# An antibody Fv against a DUF2922 domain-containing protein from Clostridiaceae

Target: MNQRLELNFVKTDGAGARISLPNPDTSLEAEAVQNAMEAMIATDVFAPGGVALAAAQSARIVTTEITELDFEV

Starting Fv, each chain numbered sequentially: VH: QVQLVQSGAEVKKPGSSVKVSCKVSGGSSISYLINWVRQAPGQGLEWMGRIIHYRGITNYAQKFQGRVTITADESTSTAYMELSSLRSEDTAVYYCARPIFSSGSDIWGQGTMVTVSS VL: DIQMTQSPSSLSASVGDRVTITCQASQDIDGWLNWYQHKPGKAPNLLISDADTLATGVPSRFSGSGSGTHFTFTISSLQPEDIATYYCQHGVSPSGTTFGQGTKLEIK

Computed backbone of the complex, before any changes:
């Protein structure tokens, strides 16, 4: 399985921002992720598209599963 | 168990103002974002604005720009929405809402009925 | 401004039916799409966030899919308690957020 952690933020202009991290620790609890996102906001160094982060909106672990079909070519 | 408790119903005259409160109670993990949404009788849901209280950032729907003011008081865990220059079309149920990060959901206040009549 | 157009505006279905509601955005919204259920006398209830993520405690018969400008909400087997108006919502932009006009779902 291929997994990523999607962090969803609202920026200071009201637009959304997604930050994806590969290979997340699947034992992460929601509170720990929220605390990390709040720390990212507080450091004020993340500015996707030149606009600072303002609030954490949500986070999710996205799992991609690929099943190859067996065809003769 | 976070709850949003709104102030009670109000009857207002045209041209006056209303200020609806939204108190966050329970839990220490408070979202830094509060949305305000209304629904007039027979109408759909209409977003009015929001506040991100951590930095005091507000965003207002264009329709309400100049008439709506959204504020928050962190010491009382209460957000406020004030709508001025009331018209009969502002008769609606007003809701506050915030994300519940740990559940991937949100929570809404019980709604505040505001009636604007002569 | 981003406009959200739902289809259909109203729908009647029988218990056990598969129900599909669509939502079209006037521009690419990058999956920032929520689905709400709203019953009379109650606050709106978030069912799906980020186009396809089921909120905690929401029954698995509800699902969402889509990206870009076109999104689909599905109830796999309609239950009597699913009578409500359903709204899509674009959750983030500099101009704020926008709800679709709603889809009223009734049981035949």

The structures here are models, and every effect on binding is a prediction drawn from them.

## The light chain and the target's strands

Round 1 tries light W32F + D52T + V92L on the starting design, our first reference. Light W32 lies against the target's N8 and G16–R18, light D52 salt-bridges target R60, and light V92 touches target G16. The predicted grip neither tightens nor loosens, so the reference stays. Phenylalanine covers the same residues, threonine hydrogen-bonds R60, and leucine adds target V10 and A15, apparently an even trade.

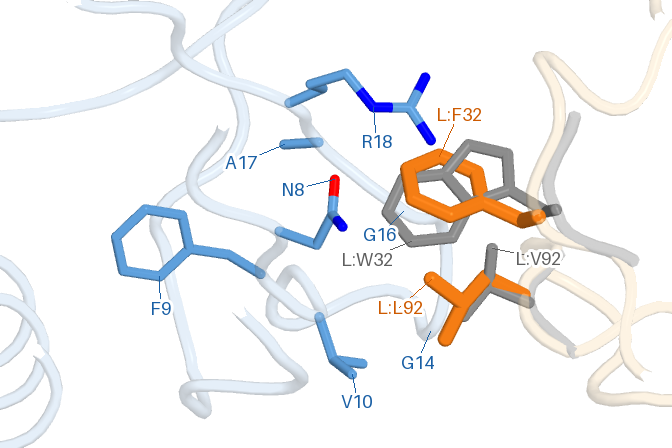
Light W32F and V92L near target N8, V10 and G16–R18, with old side chains gray, new ones orange and target residues blue. The close-ups each come from a single predicted structure, whose polar contacts are dashed; some don't hold up in repeat predictions, and the text doesn't count them.

Round 2 combines light W32F + T53I + V92G, adding to those two packing positions a threonine that hydrogen-bonds target R60. This binder is predicted to underperform the reference. It has no reliable pose, so the cause remains open.

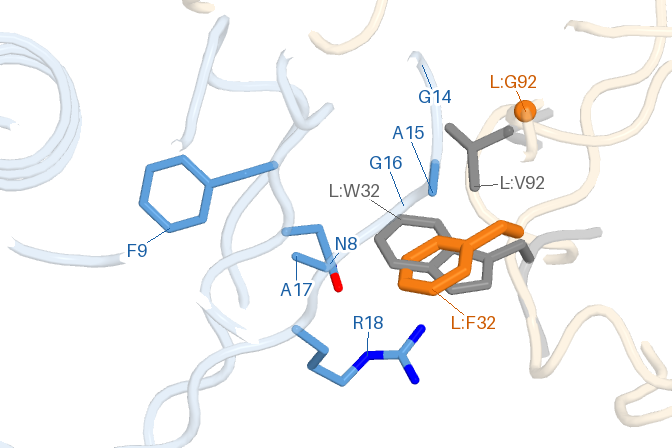
Light W32F and V92G beside target N8 and G14–R18.

Round 3 joins heavy I30R to light W32F + T97V; of the three, only the tryptophan has steady target contacts. The changes yield a binder expected to hold just as firmly, and are set aside. The arginine reaches the target's helix at Q34, N35 and E38, salt-bridging the last, while phenylalanine loses target A17 and valine makes no steady contact. An exposed salt bridge may barely repay the cost of shedding water.

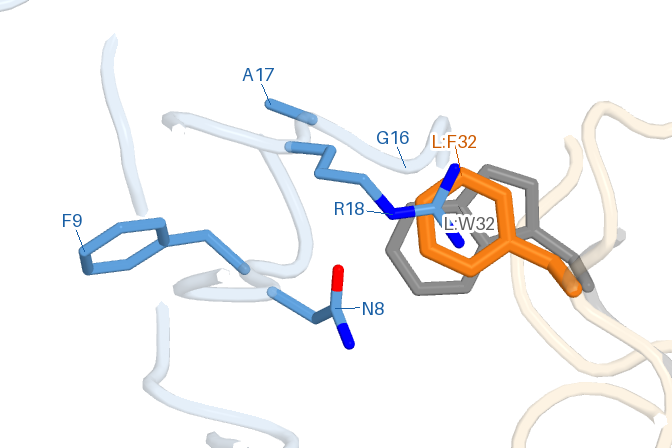
Light W32F against target N8 and G16–R18.

Round 4 makes light D50K in CDR-L2, where the aspartate hydrogen-bonds target N8, salt-bridges R18 and rests against R60. The predicted grip loosens. No dependable pose emerges, but a lysine between two target arginines probably replaces attraction with repulsion.

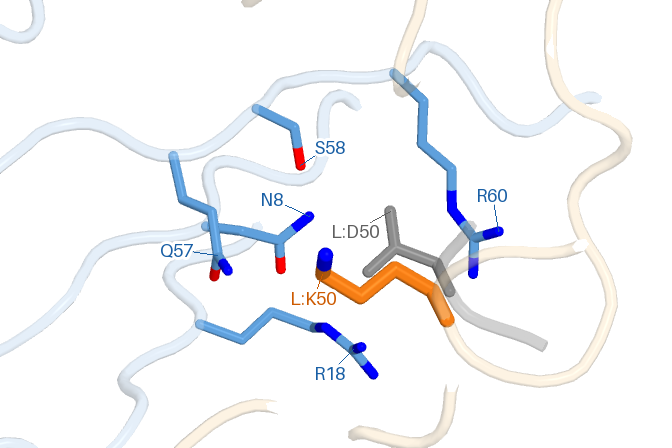
Light D50K among target N8, R18 and R60.

Round 5 tries light W32E + D50W + S93W, changing both partners of target N8 and a serine whose backbone bonds to target G14. The variant is predicted to fall far short of the reference. Without a trustworthy pose, I can only suspect that losing both the aromatic cover and the aspartate undoes this patch.

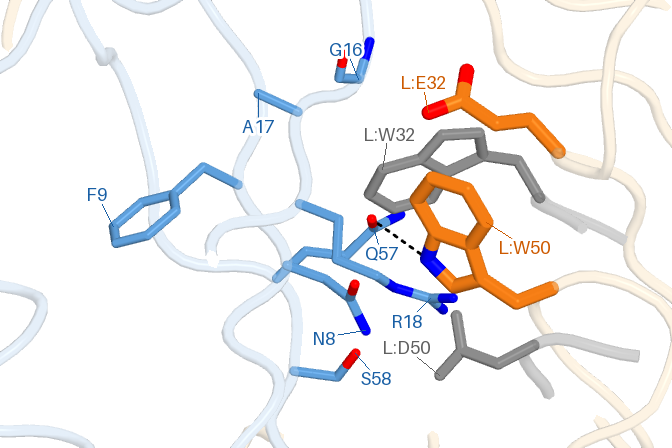
Light D50W and W32E near target N8, R18 and Q57.

## The heavy loops and the helix beside the strands

Round 6 makes heavy R55M + I57L in CDR-H2. The arginine salt-bridges target D44 and hydrogen-bonds the I41 backbone; the isoleucine leans on target T12. The pair yields a binder computed to hold less firmly. Its placement is uncertain, though methionine's inability to replace those polar bonds is a plausible cause.

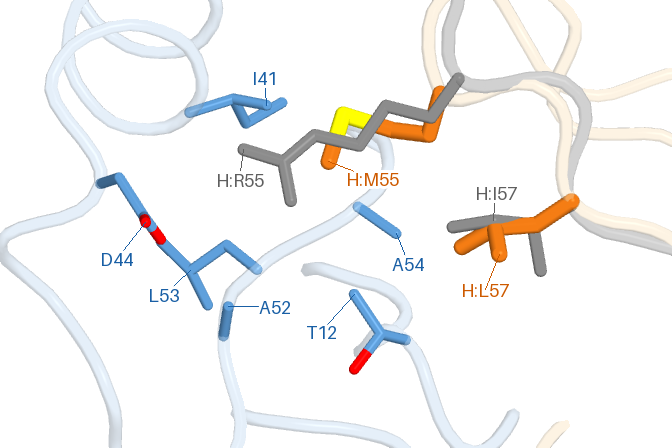
Heavy R55M and I57L near target T12, I41 and D44.

Round 7 makes heavy F101I in CDR-H3, whose ring sits between the target's helix (V33, Q34, M37) and strand (Q57–A59). The predicted grip tightens, and this becomes the reference. Isoleucine contacts target Q34, M37, A56 and S58, and its backbone now hydrogen-bonds that of A59, while heavy P99 settles against target Q57. The smaller side chain probably lets the loop approach the strand more closely.

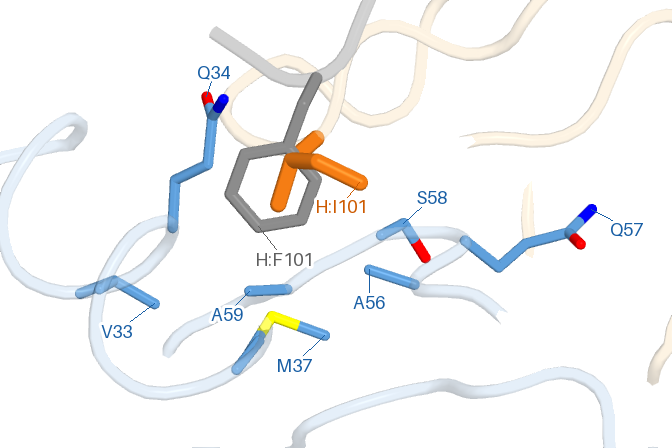
Heavy F101I between target Q34, M37 and A56–A59.

## Around the target's arginines

Round 8 tries light D30N + T53I. Light D30 holds target R18 by a salt bridge and a backbone hydrogen bond; light T53 hydrogen-bonds target R60. The binder is predicted to match the reference, which stands. Asparagine keeps the backbone bond, light G31 adds another, and isoleucine packs against R60, whose salt bridge passes from light D52 to light D50. These neighbors seem able to compensate for one another.

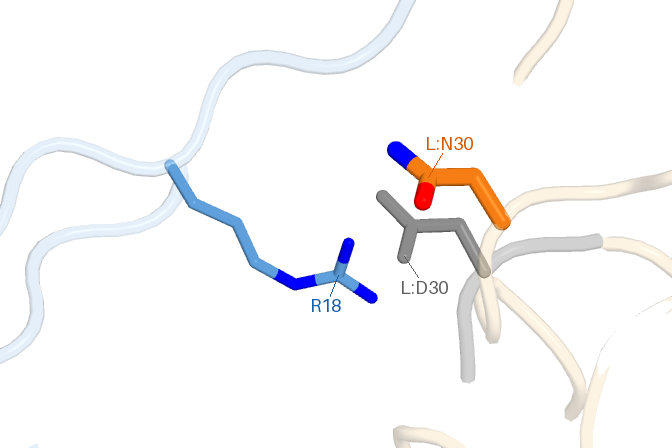
Light D30N beside target R18.

## CDR-H3 and its neighbors

Round 9 combines heavy S31D + Y54F + S102F, all facing the target's helix: heavy S31 hydrogen-bonds E38, heavy Y54 touches I41 and A42, and heavy S102 touches A30. The result is expected to grip just as firmly and is not kept. Heavy F54 retains its contacts and heavy F102 adds target V33, A59 and I61, but the aspartate lets go of E38. Gains and losses may cancel.

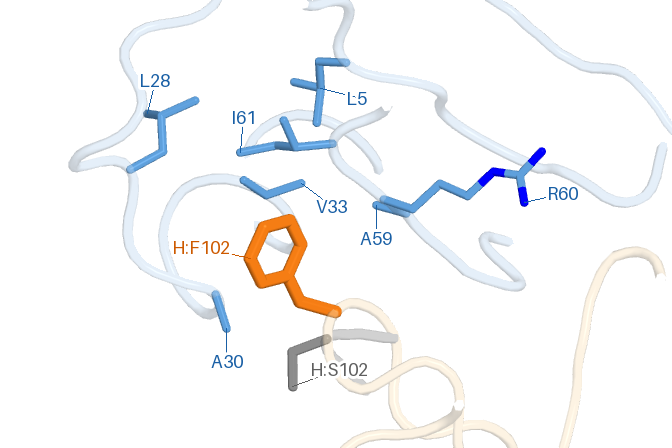
Heavy S102F near target A30, V33, A59 and I61.

Round 10 makes heavy P99Q, replacing the proline against target Q57. The predicted grip loosens sharply, and no convincing pose remains. Proline restricts the backbone, so it may be shaping CDR-H3 as well as supplying a contact.

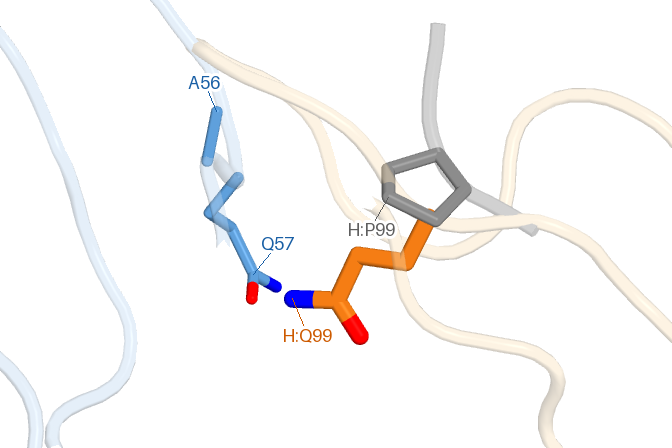
Heavy P99Q, overlaid on the earlier design's pose, beside target A56 and Q57.

## Around the target's T12–G16 turn

Round 11 joins heavy Y32M to light S93L + P94L. The tyrosine hydrogen-bonds target Q34 and touches A56; the serine bonds to the target's G14 backbone, and the proline rests on A15. This binder is predicted to underperform the reference badly. The model cannot place it reliably, leaving the three changes inseparable.

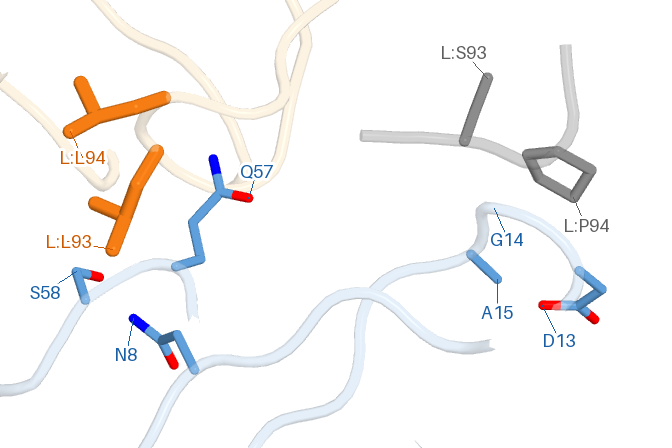
Light S93L and P94L, overlaid on the earlier design's pose, near target D13–A15.

Round 12 pairs heavy N59H with light G91L. The asparagine has no steady target contact, and the glycine only grazes target Q57. The pair yields a binder predicted to grip more firmly, our new reference. Histidine hydrogen-bonds the target's backbone at T12 and G14 and packs against D13 and G14; leucine finds no steady partner. Elsewhere, heavy S102 gains a bond to target Q34 and light D50 to target S58 and R60, while heavy R55 releases target I41. The histidine looks the likelier contributor, but neither change is tested alone.

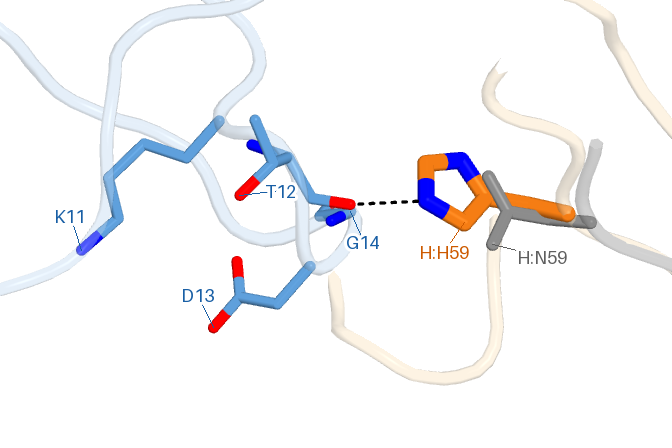
Heavy N59H against target K11–G14.

Round 13 combines heavy R50S with light D52E + P94I. These positions respectively bond to the target's G14 backbone, salt-bridge R60 and touch A15. The predicted grip loosens. Isoleucine packs on target V10 and G14 and bonds to G14 through its backbone, but serine has no steady contact and glutamate scarcely reaches R60. Heavy L33, Y54 and R55 also lose their hold on target A55, I41 and D44, suggesting that the heavy side has shifted.

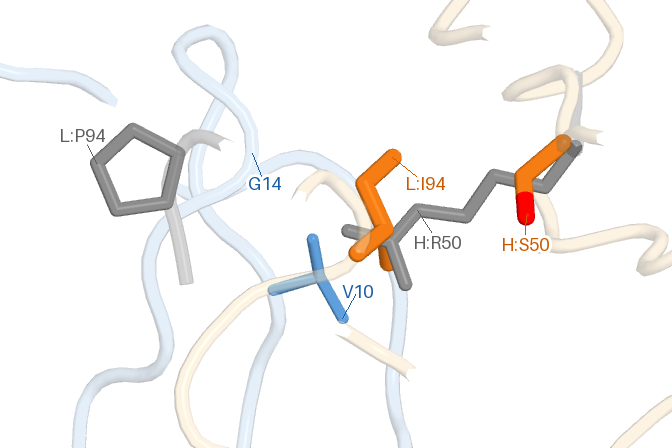
Light P94I and heavy R50S near target V10 and G14, with the old binder overlaid on the new pose.

## The helix face and the rim

Round 14 tests heavy Y32M alone; the tyrosine now hydrogen-bonds and packs against target E38. The binder is predicted to match the reference, which stays. Methionine makes no steady contact, so the tyrosine seems dispensable here, pointing tentatively to the light changes in round 11.

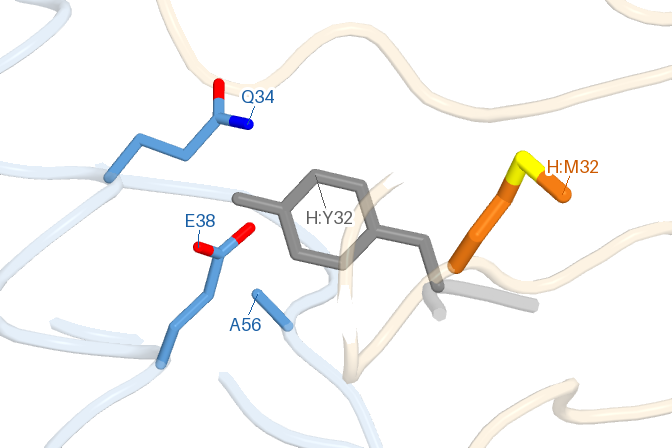
Heavy Y32M near target Q34, E38 and A56.

Round 15 joins heavy Y54M to light V92G + P94K. The tyrosine touches target I41, the valine target A15 and G16, and the proline target A15. Together they yield a binder expected to hold more firmly, and all three carry forward. Lysine salt-bridges target D13 while still touching A15, glycine pairs backbones with target G16, and methionine has no steady contact. Light L91 reaches target Q57, light S93 loses its G14 bond, and light D50 no longer sits near the like-charged target E6. The lysine's charge is an attractive explanation, though unproven; light V92G also appears in round 2, so context probably matters.

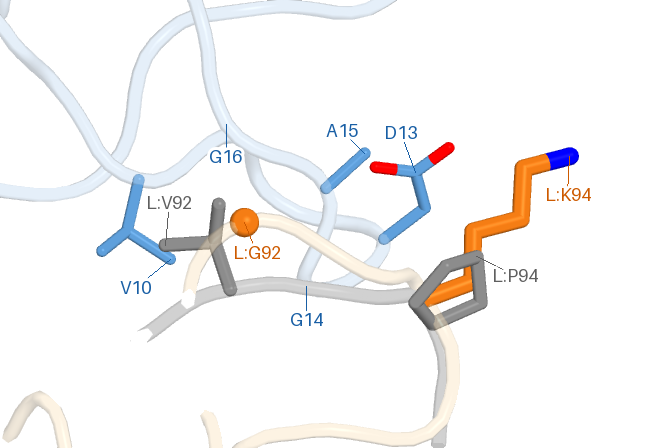
Light V92G and P94K along target D13–G16.

Round 16 makes heavy I57V, trimming the side chain on target T12. The computed grip is essentially unchanged, and isoleucine stays. Valine keeps the contact, so the extra carbon apparently adds little.

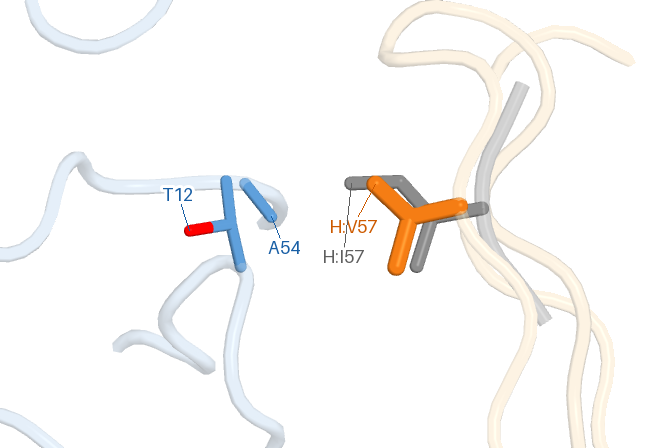
Heavy I57V beside target T12 and A54.

Round 17 tries light D30W + S93Q. The aspartate holds target R18 by charge and backbone, while the serine only brushes target G14–G16. This binder is predicted to underperform the reference. Both new residues make only glancing contact, and light K94 loses target D13 and A15. Since asparagine was tolerated at light 30 in round 8, bulk or the disturbed CDR-L3 seems a likelier cause than lost charge alone.

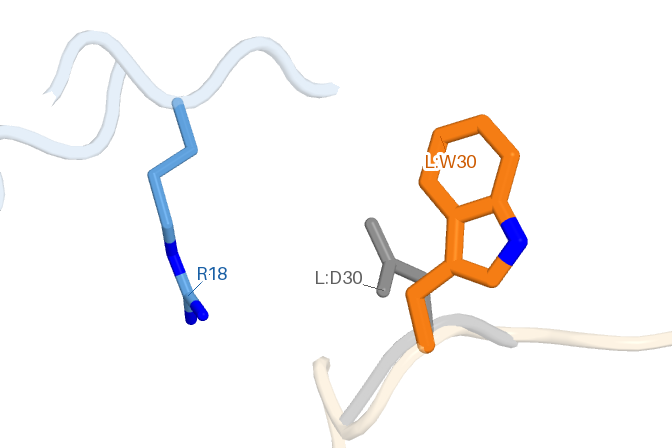
Light D30W beside target R18.

## What this target wants

The best design comes from round 15 and carries heavy Y54M + N59H + F101I and light G91L + V92G + P94K. It is predicted to bind far better than the start, with moderate confidence in the modeled interface.

Its sequence: VH: QVQLVQSGAEVKKPGSSVKVSCKVSGGSSISYLINWVRQAPGQGLEWMGRIIHMRGITHYAQKFQGRVTITADESTSTAYMELSSLRSEDTAVYYCARPIISSGSDIWGQGTMVTVSS VL: DIQMTQSPSSLSASVGDRVTITCQASQDIDGWLNWYQHKPGKAPNLLISDADTLATGVPSRFSGSGSGTHFTFTISSLQPEDIATYYCQHLGSKSGTTFGQGTKLEIK

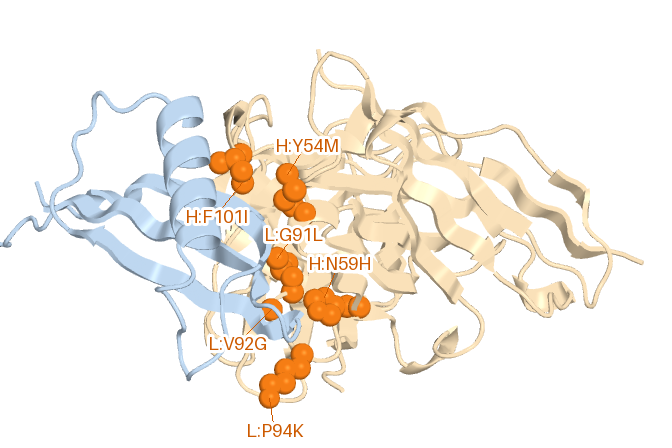
The final complex, target pale blue and binder pale orange, with side chains that differ from the start as orange spheres.

The predictions favor a compact hydrophobic residue at heavy 101, between the target's helix and strand, with proline kept at heavy 99. Facing target N8, R18 and R60, they favor aspartate at light 50, an aromatic at light 32 and a small polar residue at light 30. Around the target's T12–G16 turn, they favor histidine at heavy 59, glycine at light 92 and lysine at light 94, although each arrived with other changes. Heavy R55, opposite target D44, looks worth keeping, while heavy 32 and 57 allow some latitude.

They argue against positive charge at light 50, glutamine at heavy 99 and, less certainly, larger residues at light 93, which appear only in combinations predicted to bind worse. Extra contacts alone do not ensure a predicted gain; each improvement here comes with new hydrogen bonds to the target's backbone.